Student: The target is crystallin from Actinomycetes: MTGRRAATTLWRPTGPTELALVRELDWRAWPPRLPEQPIFYPVLNEDYAVRIARDWNVKHDGAGYVTRFDVDTEFLSRYPVRQAGGRTILELWVPAEELDEFNAHIVGEIQVVHEFP

The starting binder is this nanobody: QVQLQESGGGLVQPGSSLRLSCAASGFTFSDYTMHWVRQAPGKGPEWVSIISNDGDATNYATSVKGRFSISRDNPSKTLYLQMNSLRPEDSAVYYCARESEYKFSDNPPAYYDYRGQGTQVTVSS

Structure prediction before any mutation:
Amino acid sequence: MTGRRAATTLWRPTGPTELALVRELDWRAWPPRLPEQPIFYPVLNEDYAVRIARDWNVKHDGAGYVTRFDVDTEFLSRYPVRQAGGRTILELWVPAEELDEFNAHIVGEIQVVHEFP
Amino acid sequence: QVQLQESGGGLVQPGSSLRLSCAASGFTFSDYTMHWVRQAPGKGPEWVSIISNDGDATNYATSVKGRFSISRDNPSKTLYLQMNSLRPEDSAVYYCARESEYKFSDNPPAYYDYRGQGTQVTVSS
Repeated sequence: MTGRRAATTLWRPTGPTELALVRELDWRAWPPRLPEQPIFYPVLNEDYAVRIARDWNVKHDGAGYVTRFDVDTEFLSRYPVRQAGGRTILELWVPAEELDEFNAHIVGEIQVVHEFP
Repeated sequence: QVQLQESGGGLVQPGSSLRLSCAASGFTFSDYTMHWVRQAPGKGPEWVSIISNDGDATNYATSVKGRFSISRDNPSKTLYLQMNSLRPEDSAVYYCARESEYKFSDNPPAYYDYRGQGTQVTVSS
């Protein structure tokens, strides 16, 4: 009998270009960061992700998506929750050089849970 | 009105140190993640360093890790970059930049919403 690992749900608002890369990675991984992208930002609030995808990704990327994915809770303990910008923005701060290891602890698939044309 | 003003650049010899400052105004400085970015002649922008809004977390480009140190003083609304063991390759205009609240764009370069005018650092033998 295999035991279940505890998993924590995270969200990420994104645009069509990043989403296409996630699809090419079989919905199992986030693509490597560009050189100007030092941090990968998953968020802990679905409502925050919806606001960003609807109001910002649509404007700047042409469409907005909210993704949802689960990560091993024990692994996530290395990333303190950060409050950044505004009053209730809760996020993790995953350095770009740690993203490959982070991806290896994603449980299941990355799912699109909201779309905004 | 958001304003960022860098200072502290100059002409120095290899191996020297410099400390850059960035004075911020027109926004609640302590709410924002901040960056240092540099641009050498004939090259595109190169990210250098990031610091969290509370100053507790930092990261650096591989080319400067171990030599540069980012810090901030939120009461004085000032961002710093301590640059040690400077090399000719570090010659560039250095900018401080405020991270965009909407840093989730997949169309570069949407990571910064404001930057200053820059300060020149020249390292020559």

Where do they meet?

Tutor: The target offers aromatic and aliphatic residues, including P38, Y41, Y48, I52 and W93, along with acidic D61 and E91. Numbering is sequential along each chain, not an antibody scheme. Every structure and outcome here reflects a computed view of the interface, not a laboratory measurement.

Student: Binder H35, in CDR1, has no stable target contact. How does the replacement H35W affect binding?

Tutor: Predicted binding improves, making this design the running best. W35 rests against target P38, so the larger ring probably spans a gap that histidine leaves open.

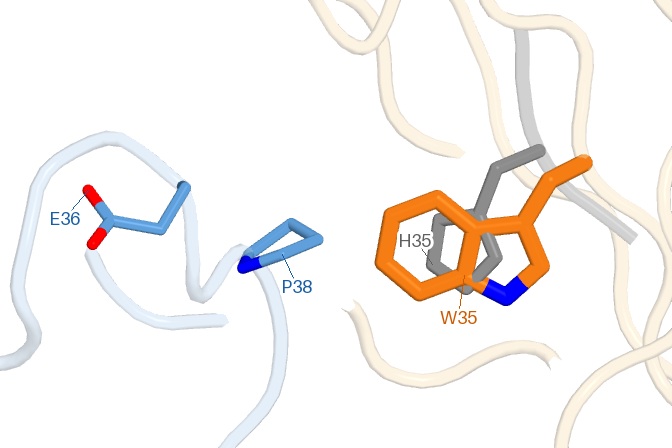
H35W near target E36 and P38, with the old side chain gray, the new one orange and target residues blue. Each close-up shows one of several predicted models, with close polar atoms joined by dashes; the text goes by what most predictions agree on, which may be fewer bonds.

Student: Binder E99, in CDR3, hydrogen-bonds to target Y41 but lies near the like-charged E91. Is the target held less tightly after E99Y?

Tutor: Yes, far less tightly in the prediction. No reliable pose emerges; perhaps tyrosine is too bulky to reproduce that bond.

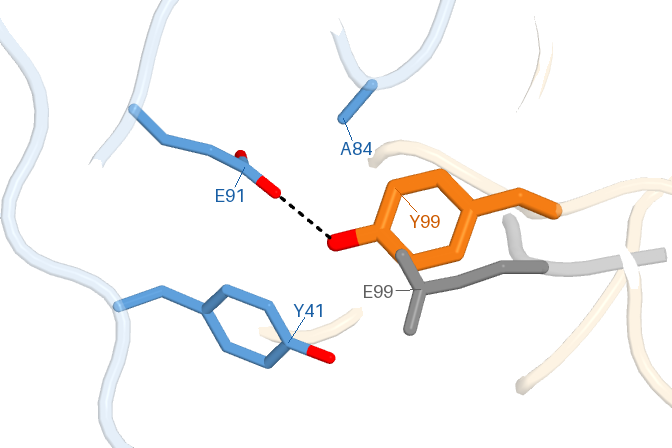
E99Y with target Y41, A84 and E91.

Student: Binder F104, in CDR3, nestles among target P13, Y41, V43, Y48 and I52. True or false: F104L weakens binding.

Tutor: True, as modelled. Leucine loses target I52 and a backbone hydrogen bond to target N57. It likely fills this hydrophobic pocket less completely.

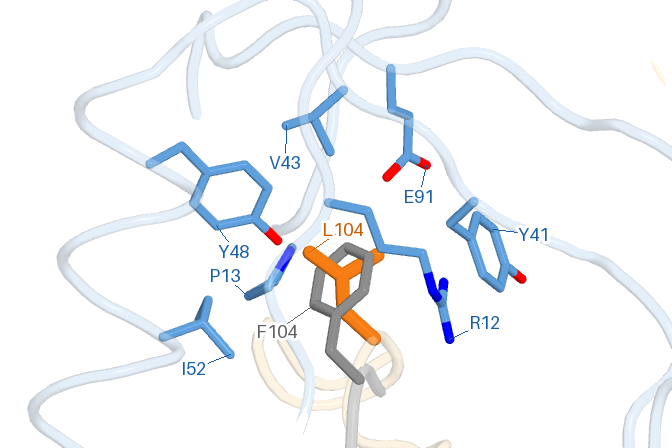
F104L amid target P13, Y41, V43, Y48 and I52.

Student: Binder T33, in CDR1, lies against target W93. Is T33I a stronger binder?

Tutor: No, it is predicted to be weaker. Isoleucine still meets W93, while binder N59 loses a hydrogen bond to target E97. The local contacts offer no clear explanation.

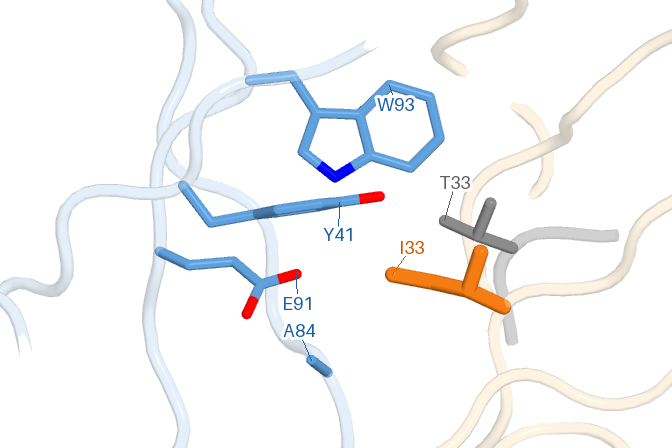
T33I with target Y41, A84, E91 and W93.

Student: Binder N53, in CDR2, grazes target Q83, and binder A110, in CDR3, has no lasting contact. Does a design with N53T and A110L retain less affinity than the running best?

Tutor: No, its predicted affinity is higher, and both replacements carry forward. T53 hydrogen-bonds to the backbone of target Q83, while L110 finds no consistent partner. The new bond may help, but neither replacement is tested alone.

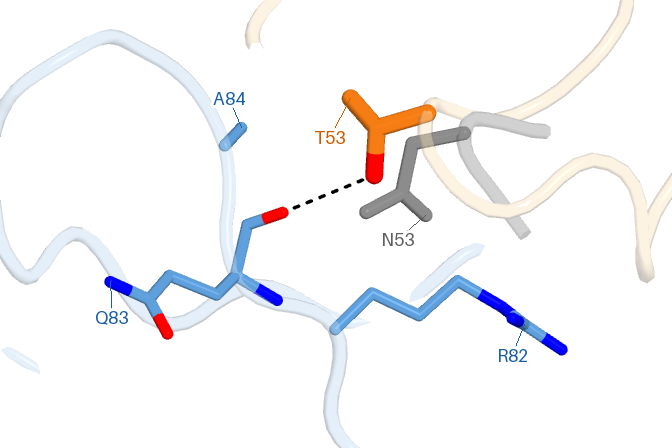
N53T beside target R82, Q83 and A84.

Student: Binder I50, in CDR2, touches target P38, I39 and W93. What is the outcome of I50Q?

Tutor: Predicted binding is greatly impaired. Glutamine gains a hydrogen bond to target Y41 but loses P38, and the binder's framework residue W47 loses its bonds to target P35 and E36. A polar amide seems ill suited to this greasy patch.

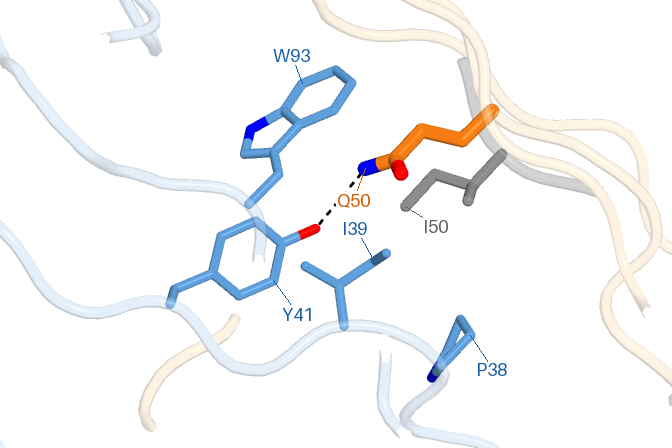
I50Q among target P38, I39, Y41 and W93.

Student: Binder W35 sits on target P38. Does the reversal W35H loosen the grip?

Tutor: Yes, the modelled grip is much looser. Histidine only brushes target I39 and Y41, and the binder shifts position. This suggests that tryptophan helps seat the whole nanobody.

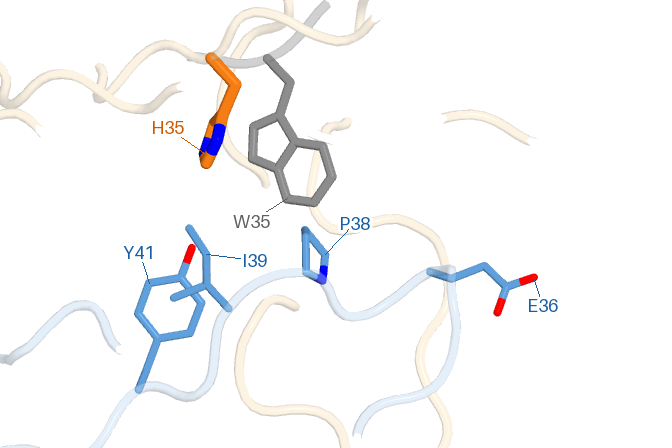
W35H with target E36, P38, I39 and Y41.

Student: Binder T33 still touches target W93. True or false: T33I weakens the running best now that it carries T53 and L110.

Tutor: True, and the predicted loss is large. Isoleucine leaves W93 and scarcely reaches target E91, while binder T53 loses its bond to target Q83. Both backgrounds favor threonine, possibly because it is smaller and polar.

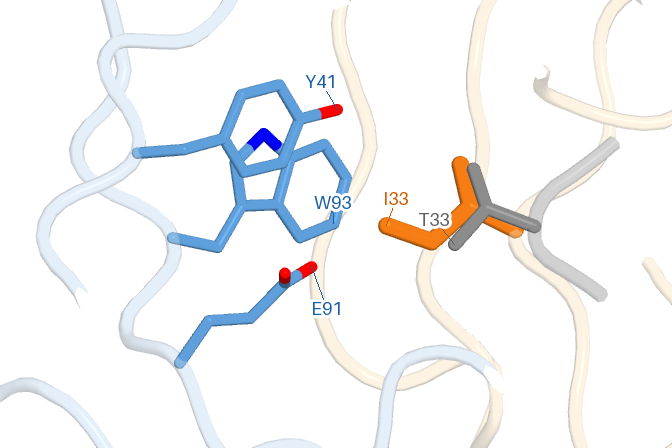
T33I near target Y41, E91 and W93.

Student: Binder S52, in CDR2, also contacts target W93. Does S52L bind more strongly?

Tutor: No, computed binding is weaker. Leucine keeps W93 and adds target R82, but binder D31 and W47 lose hydrogen bonds to the target's backbone. The added bulk may nudge the binder out of place.

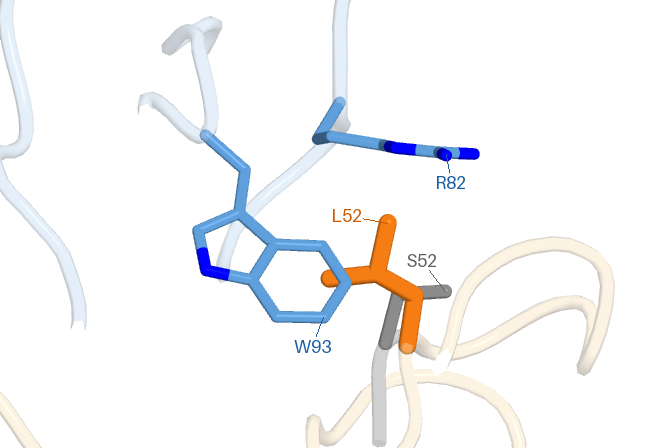
S52L beside target R82 and W93.

Student: Binder I50 lies against target P38, I39 and W93. Does I50Y leave less affinity than the running best has?

Tutor: Yes, much less is predicted. Tyrosine touches the same residues, yet binder D31, W47 and T53 lose hydrogen bonds. The ring probably needs more room than isoleucine does.

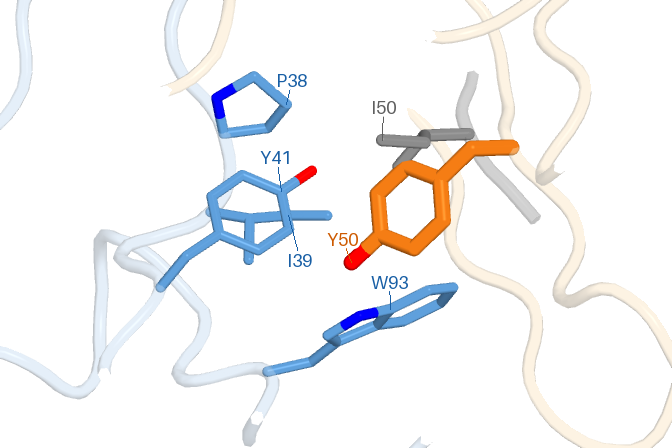
I50Y among target P38, I39, Y41 and W93.

Student: Binder F104 occupies the pocket lined by target P13, Y41, V43, Y48 and I52. How would you characterise F104I?

Tutor: As sharply impaired binding, by prediction. Isoleucine gains a backbone hydrogen bond to target R12 but loses V43 and the bond to N57. Taken with leucine, this suggests the pocket needs a large, flat ring beyond mere hydrophobicity.

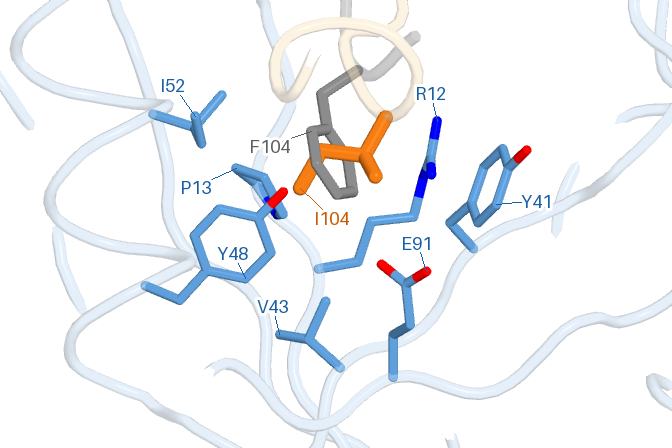
F104I with target R12, P13, Y41, V43, Y48 and I52.

Student: Binder E99 leans on and hydrogen-bonds to target Y41, still near target E91. Is the target bound less tightly after E99H?

Tutor: Yes, predicted binding falls steeply, and there is no trustworthy pose to inspect. Histidine and tyrosine both remove the negative charge, so glutamate's fit and bond apparently outweigh any repulsion.

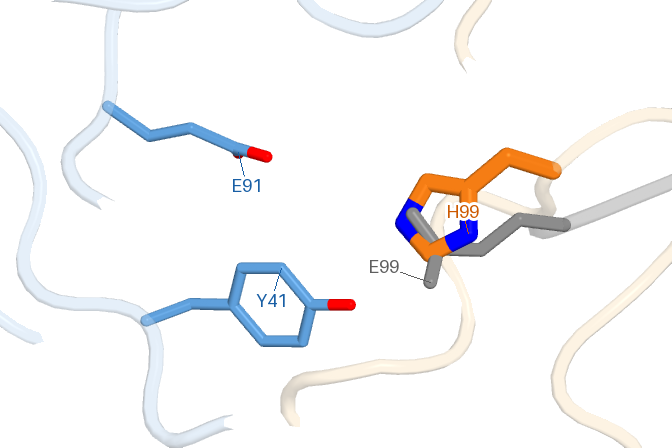
E99H near target Y41 and E91.

Student: Binder A57, in CDR2, touches target W93. Binder D106, in CDR3, contacts target G15 and D61 and hydrogen-bonds to the backbone of T17 and E18. True or false: A57S with D106S weakens binding.

Tutor: True, it is expected to weaken. S57 meets target R82 instead, and S106 loses the bonds to T17 and E18. Aspartate plausibly caps the start of that target helix, though either replacement could cause the decline.

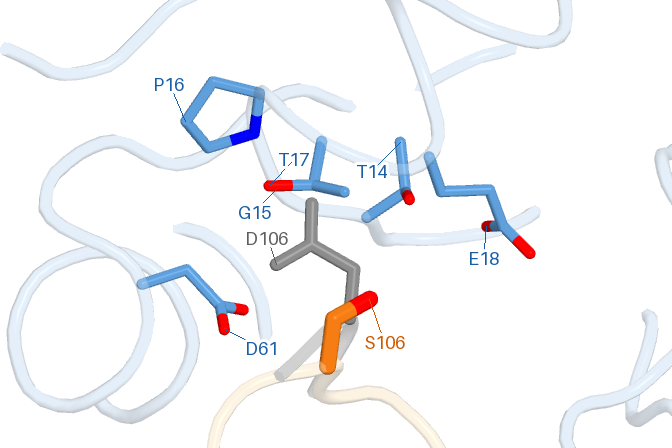
D106S with target G15, P16, T17, E18 and D61.

Student: That leaves binder A57 against target W93. Is A57G a stronger binder?

Tutor: Yes, it is predicted to be stronger and becomes the running best. Glycine only skims target R82 and W93. Binder D106, L110 and Y111 gain contacts with target P16, E36 and Y41 respectively, while some others disappear. Removing the methyl group may let the binder settle differently, but the contacts are inconclusive.

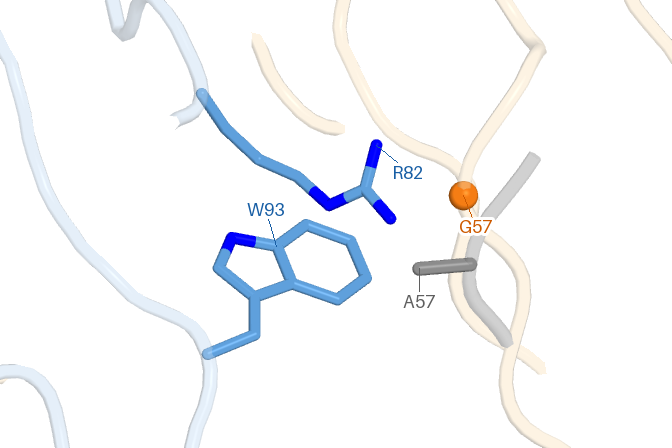
A57G beside target R82 and W93.

Student: Binder Y111, in CDR3, touches target Q37 and Y41 and hydrogen-bonds to the backbone of I39. Does Y111W retain less affinity?

Tutor: Yes, its computed affinity is lower. Tryptophan trades those contacts for target E36, probably because it is larger and lacks tyrosine's hydroxyl.

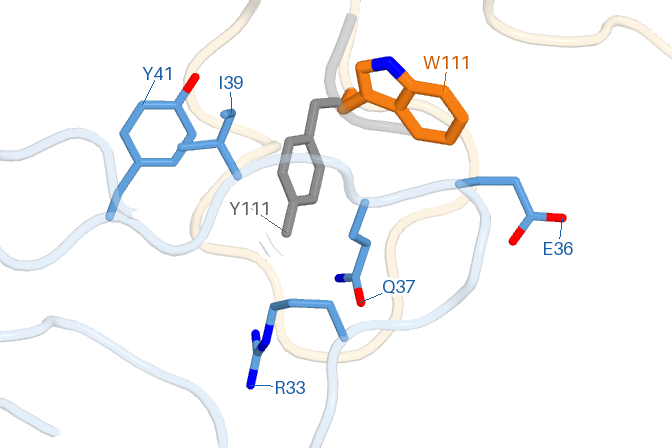
Y111W with target E36, Q37, I39 and Y41.

Student: Which design is best overall?

Tutor: The one carrying H35W, N53T, A57G and A110L. It has a confidently modelled interface and is predicted to bind far better than the start: QVQLQESGGGLVQPGSSLRLSCAASGFTFSDYTMWWVRQAPGKGPEWVSIISTDGDGTNYATSVKGRFSISRDNPSKTLYLQMNSLRPEDSAVYYCARESEYKFSDNPPLYYDYRGQGTQVTVSS

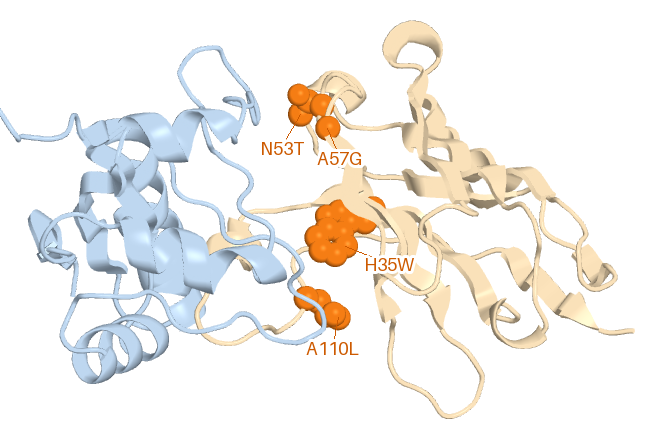
The final complex, with the target pale blue, the binder pale orange and side chains that differ from the start as orange spheres.

Student: What does this target want from a binder?

Tutor: The predictions favor aromatic rings that match their sites: binder F104 in the hydrophobic pocket, W35 on target P38, and Y111 reaching the backbone of target I39. They also favor binder E99 bonded to target Y41. Binder T53 and D106 bond to the target's backbone, though their support comes only from paired replacements.

Around target W93, they prefer modest side chains on the binder: threonine at 33, isoleucine at 50, serine at 52 and glycine at 57. They argue against extra bulk there, an amide at 50, aliphatic residues at 104 and rings at 99. A new local contact is often a poor trade when hydrogen bonds elsewhere are lost.